The target is a GntR family transcriptional regulator from Bifidobacterium.

Target sequence: MIITVDKADALPLYEQLRRQIIAGLARGELEPGDMLPSVRRLAKDLGINLHTVNKAYAMLRDEGHIVMRRGSGAMVAPRDVGSLSQQHDREMRRMRDDIYRIAVEYKAHGGSLDEFMADVKHNASAVFQDETIDRSGDHADNQEAEEGLQ

Starting minibinder sequence: MRTLEELGQEAKDLMWALEDPLSPTFDESLARFFEVEAEIKEDYGEEAAKELLDEKNEEFLPEFEKWEKENQ

However plausible they seem, all structures and binding effects described here are computed predictions, not measurements.

Problem: In the starting design, the first baseline, D27 on helix 2 forms a salt bridge with target R61. What does D27E do?

Solution: Predicted affinity is far lower, and the mutant cannot be placed reliably on the target. The charge is unchanged, so the extra length of glutamate may be the trouble.

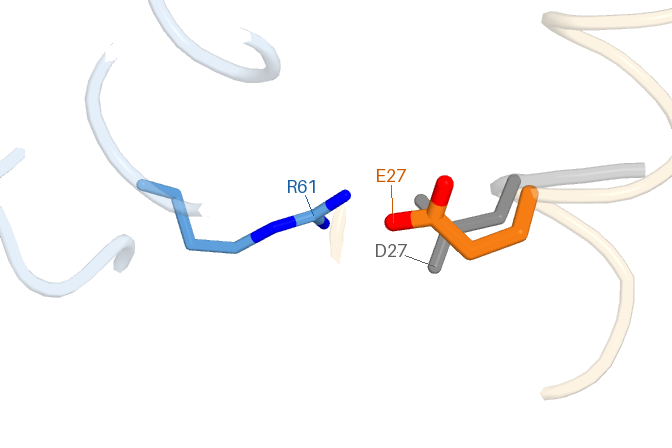
D27E overlaid on the baseline pose near target R61, with the old side chain gray, the new one orange and the target residue blue. These views use one predicted model apiece and draw its polar contacts as dashes; the text follows the consensus of the predictions, so the two can differ.

Problem: Binder N57, on helix 3, only grazes target L50. How does N57Q fare?

Solution: It is predicted to boost binding and becomes the baseline. Q57 hydrogen bonds to the backbone of target I48 and L50 and rests against N49 and L50. Elsewhere, binder E19 and F64 now meet target R40, and binder F60 meets target L50. The added methylene probably brings the amide within reach of the backbone.

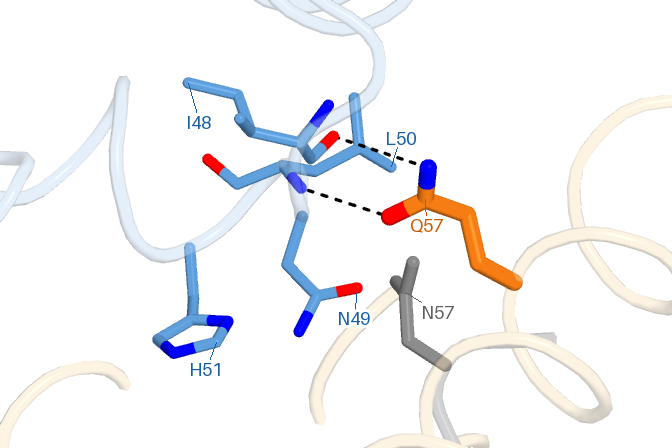
N57Q with target I48, N49, L50 and H51.

Problem: Binder L30, on helix 2, lies against target N54 and K55. What follows from L30Q?

Solution: Computed binding goes down sharply, with no dependable bound structure. Although those target residues are polar, leucine may be covering their hydrocarbon portions, a job that suits an amide poorly.

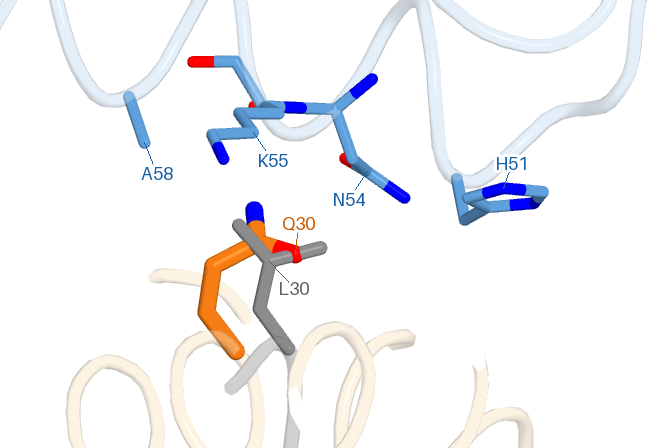
L30Q with target H51, N54, K55 and A58.

Problem: Binder Q57 hydrogen bonds to the backbone of target I48 and L50. What is the effect of Q57Y?

Solution: The mutant is predicted to bind worse. Tyrosine still touches target L50, but the hydrogen bonds vanish, as does packing by binder E19, P21 and F60 against target R40, R70 and L50, respectively. Bulk apparently cannot replace the amide.

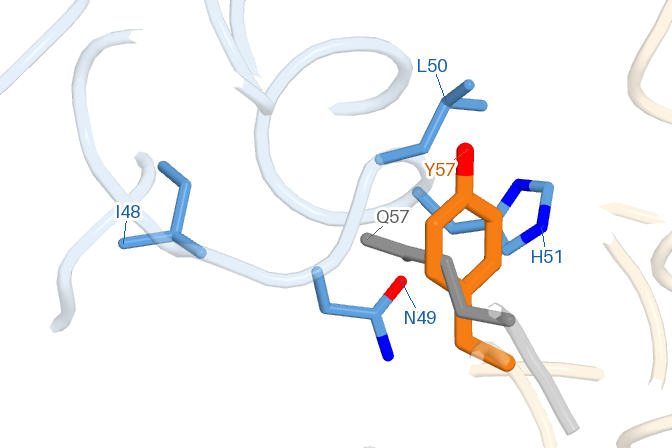
Q57Y beside target I48, N49, L50 and H51.

Problem: Binder L30 still contacts target N54 and K55. What happens with L30P?

Solution: The mutation is computed to be highly unfavorable, and no trustworthy complex emerges. Proline lacks the backbone NH that a helix uses for hydrogen bonding, so it may distort helix 2 as well as removing the leucine's packing.

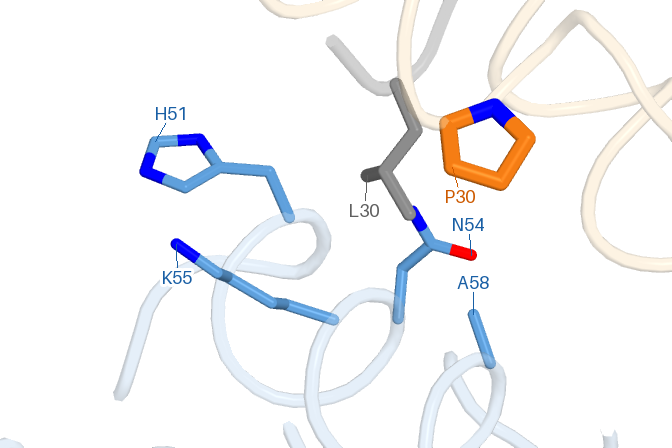
L30P beside target H51, N54, K55 and A58.

Problem: Binder D54, on helix 3, just brushes target N49. How does D54G compare with the baseline?

Solution: Predicted affinity is much lower, and the binding mode becomes uncertain. So faint a contact does not explain this, though flexible glycine could destabilize the helix.

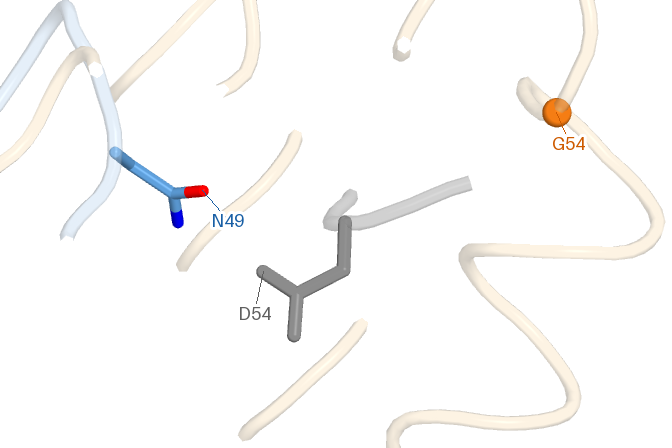
D54G overlaid on the baseline pose near target N49.

Problem: Binder Q57 sits against target N49 and L50 while bonding to the nearby backbone. What does Q57M do?

Solution: It is predicted to diminish binding greatly, leaving no reliable placement. Methionine has roughly the reach of glutamine but no amide, which suggests that length alone is not enough.

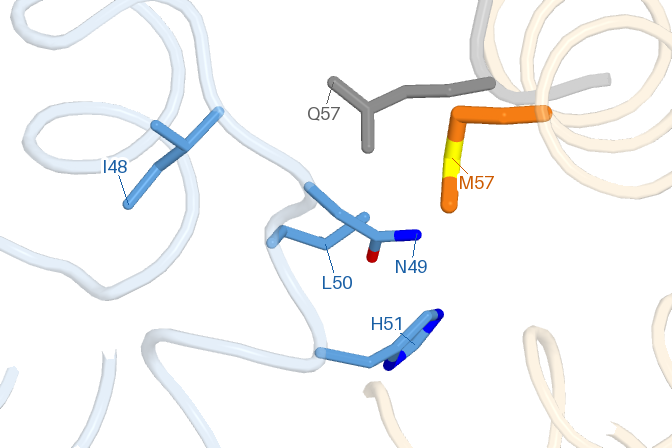
Q57M with target I48, N49, L50 and H51.

Problem: Binder L22, in the loop after helix 1, leans on target R70. What comes of L22E?

Solution: Computed binding goes up, and the baseline now carries N57Q and L22E. E22 lies along target R69 and hydrogen bonds to the backbone of R70. Binder M15, P21 and E37 gain packing against target L50, R69 and H51, respectively. An acidic side chain plausibly suits this arginine-bearing loop, although no salt bridge from E22 appears.

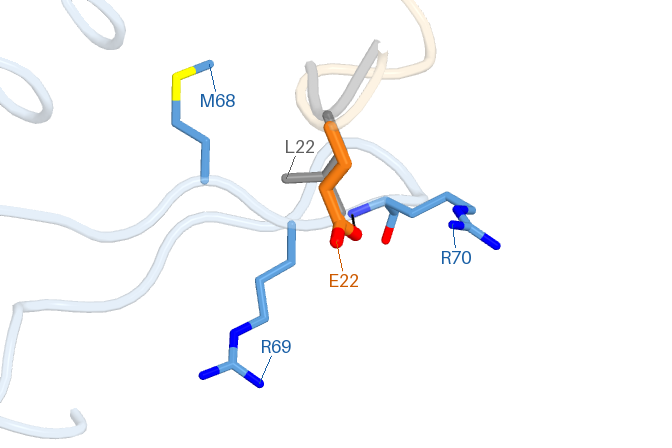
L22E with target M68, R69 and R70.

Problem: Binder loop residue P21 nestles against target M68, R69 and R70. How does P21D fare?

Solution: Predicted affinity is lower. Aspartate keeps contact with target M68 and hydrogen bonds to the R70 backbone, but no longer packs against either arginine. Proline's shape and stiffness may be worth more than the new bond.

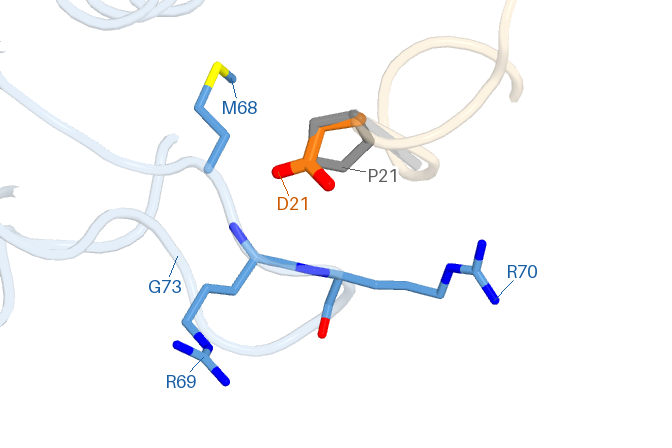
P21D with target M68, R69, R70 and G73.

Problem: Binder F26, on helix 2, touches target N54 and M68. What is the effect of F26V?

Solution: The mutant is predicted to bind far worse. Valine loses these contacts and only skims target R61. It seems too short to span the gap between the target's helix and strand.

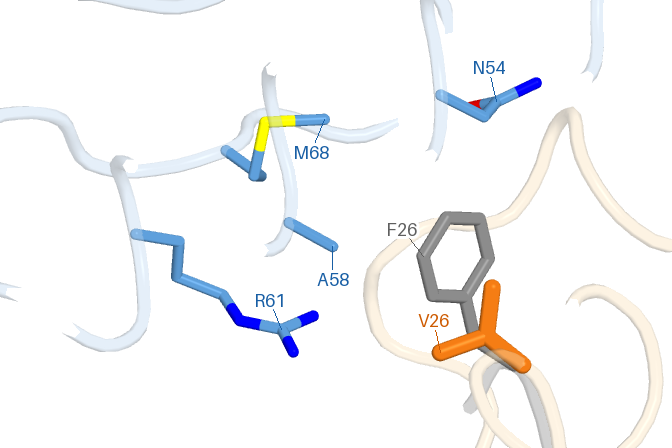
F26V with target N54, A58, R61 and M68.

Problem: Binder Q57 still bonds to the backbone of target I48 and L50. With E22 present, what does the reversal Q57N do?

Solution: Computed binding goes down steeply. Asparagine scarcely reaches target L50. Binder M15 also loses target L50, while target H51 loses its packing with binder L30 and its hydrogen bond with binder E37. Together with the tyrosine and methionine mutants, this suggests that the position needs both the amide and the reach.

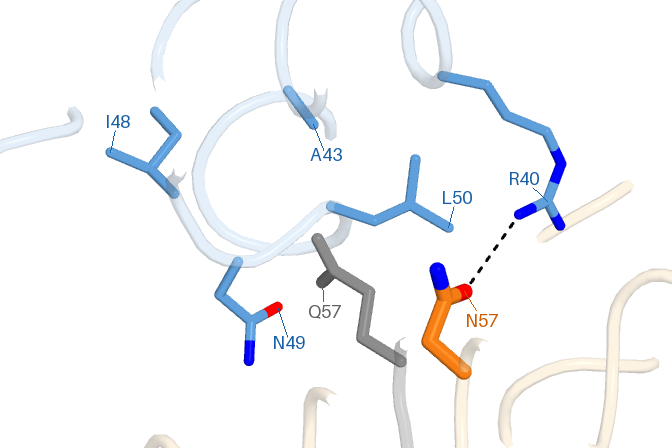
Q57N with target R40, A43, I48, N49 and L50.

Problem: Binder E22 contacts target R69 and bonds to the backbone of R70. What happens with E22Y?

Solution: It is computed to be strongly unfavorable. Tyrosine rests on target R69 and R70 and hydrogen bonds to the M68 backbone, while binder P21 and E37 lose packing against target R69 and H51, respectively. The contacts alone hardly explain so large a drop. Since glutamate also outranks leucine, negative charge may matter here.

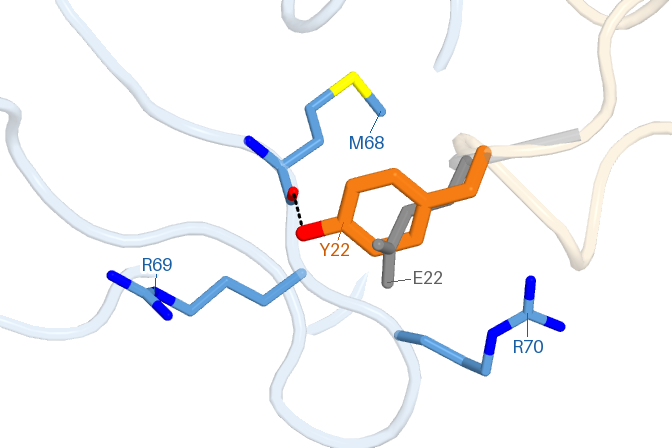
E22Y beside target M68, R69 and R70.

Problem: Binder F33, on helix 2, presses against target H51. What follows from F33Y?

Solution: The mutation is predicted to diminish binding. Tyrosine keeps target H51 and adds a hydrogen bond to target N49, and binder L18 and Q57 gain contact with H51. However, binder L30 no longer touches that histidine, binder E37 loses its hydrogen bond to it, and binder M15 parts from target L50. The rearrangement seems to cost more than it returns.

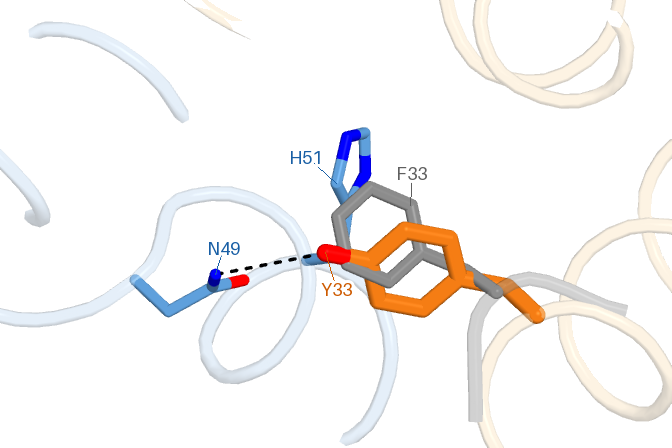
F33Y with target N49 and H51.

Problem: Binder F64, on helix 3, lies against target R40. How does F64N compare?

Solution: Predicted affinity is far lower, with no convincing bound arrangement. An aromatic ring offers arginine a broad, flat surface, which a small amide probably cannot match.

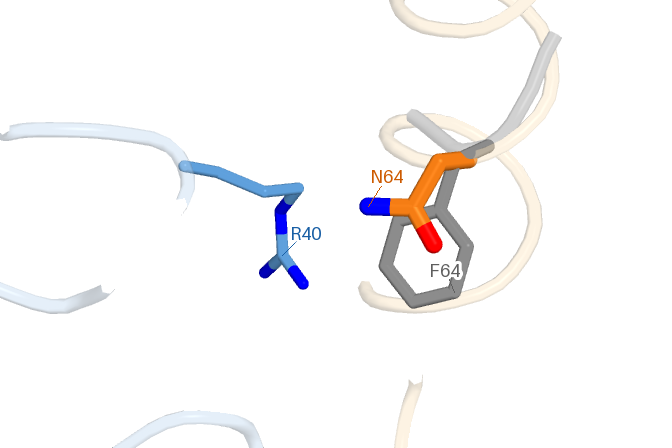
F64N overlaid on the baseline pose near target R40.

Problem: Binder P21 contacts target M68, R69 and R70. What does P21R do?

Solution: This mutant is predicted to bind much worse. Arginine instead touches target V39 and S72 and hydrogen bonds to target N54, and binder E37 loses packing against target H51. As with aspartate, giving up proline's fit is a likely cost, and positive charge near the target's arginines may add to it.

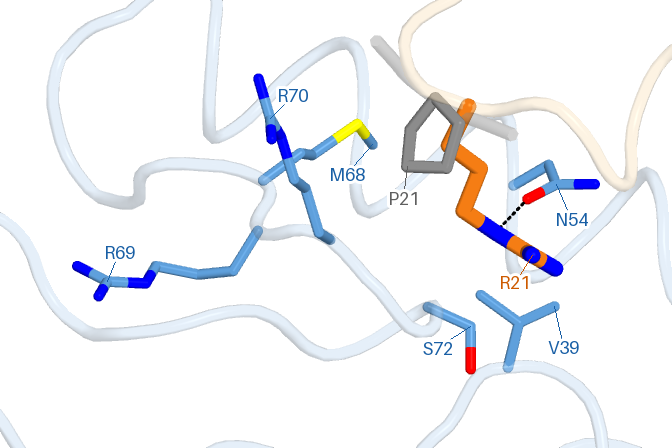
P21R with target V39, N54, M68, R69, R70 and S72.

Problem: In the current baseline, binder L30 rests on target H51 and N54. What comes of L30S?

Solution: Computed binding falls a long way. Serine makes no lasting target contact, and binder F26 loses target N54. The glutamine, proline and serine results all fit a need for a sizable, nonpolar, helix-friendly residue.

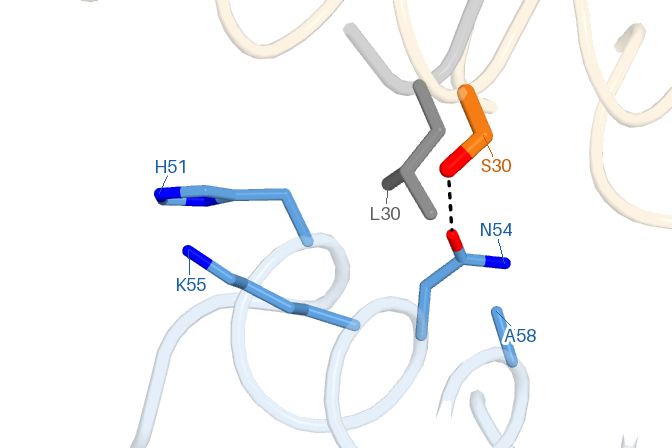
L30S with target H51, N54, K55 and A58.

Problem: Binder L53, on helix 3, makes only glancing contact with target N49 and H51. How does L53T fare?

Solution: It is computed to be unfavorable. Threonine hydrogen bonds to target N49, but binder M15 and L30 lose target L50 and H51, respectively. Threonine suits helices less well than leucine and may shift the surrounding packing.

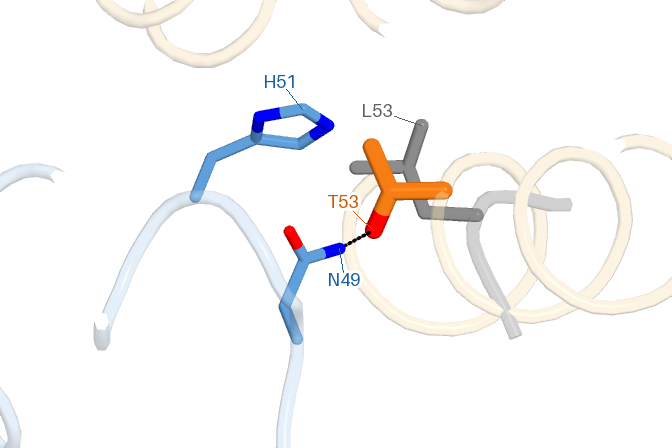
L53T with target N49 and H51.

Problem: Binder E19, on helix 1, lies against target R40 and forms a salt bridge with it. What is the effect of E19S?

Solution: Predicted affinity is lower. Serine has no stable contact with the target, and binder M15 and L30 again lose target L50 and H51. The missing charge pair is the likeliest cause.

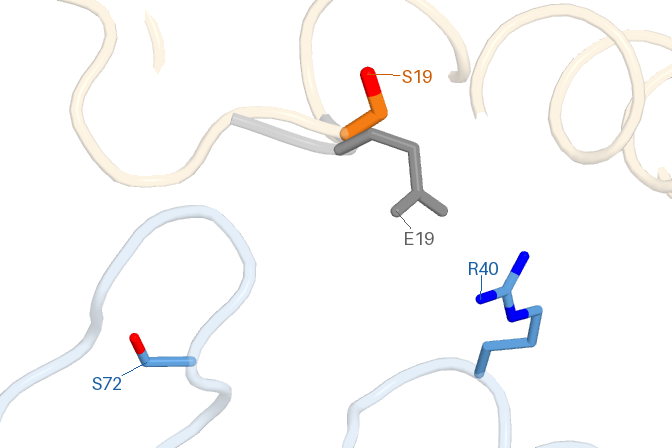
E19S with target R40 and S72.

Problem: Binder F33 sets its ring against target H51. What happens with F33I?

Solution: The mutant is predicted to bind better and becomes the baseline. Isoleucine keeps the contact with target H51, while binder E37 stops packing against that histidine but still hydrogen bonds to it. The contacts do not explain the gain. A compact nonpolar side chain may simply fit more easily than either aromatic ring.

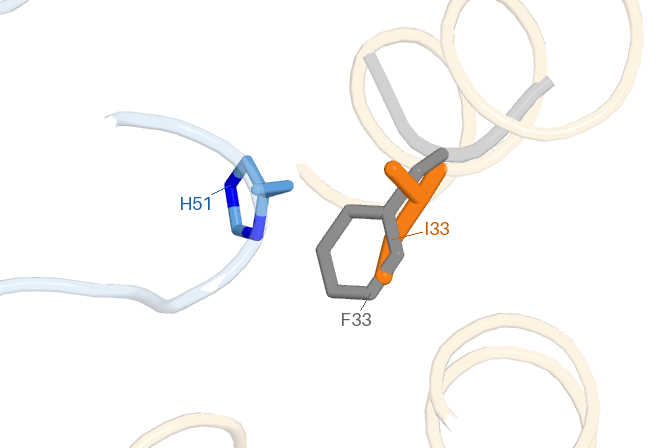
F33I with target H51.

The best design overall carries N57Q, L22E and F33I, and its predicted affinity is far higher than that of the start.

Final sequence: MRTLEELGQEAKDLMWALEDPESPTFDESLARIFEVEAEIKEDYGEEAAKELLDEKQEEFLPEFEKWEKENQ

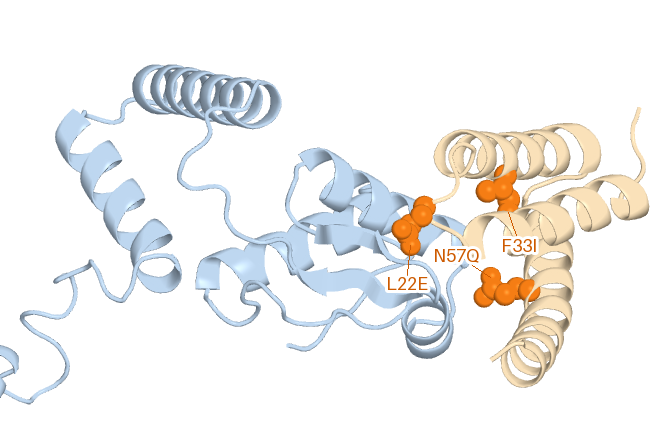
The whole final complex, with the target pale blue, the binder pale orange and the side chains that differ from the start as orange spheres.

The predictions favor a binder that meets the target's backbone at I48 and L50 with glutamine at position 57, supported by nonpolar binder M15, F60 and L61 around target L50. Along the target helix bearing H51, N54 and K55, they favor a hydrophobic face on binder helix 2: phenylalanine at 26, leucine at 30 and isoleucine rather than a ring at 33. Binder F34 and E37 also contact this helix in the model, but are not varied.

Around the target's arginines, the favored design combines acidic side chains with close packing. Binder E19, E68 and F64 meet target R40, and binder D27, strongly preferred to glutamate, pairs with target R61. The binder loop of D20, P21 and E22 fits against target M68 to R70.

The predictions disfavor shortening or removing the amide at binder position 57, shrinking F26, putting polar residues at 30 or 64, replacing P21, and giving up the acids at 19 or 22. They also argue against proline at 30 and glycine at 54, both within helices. A new hydrogen bond is not enough by itself: several mutants gain one while losing existing packing, and their computed binding goes down.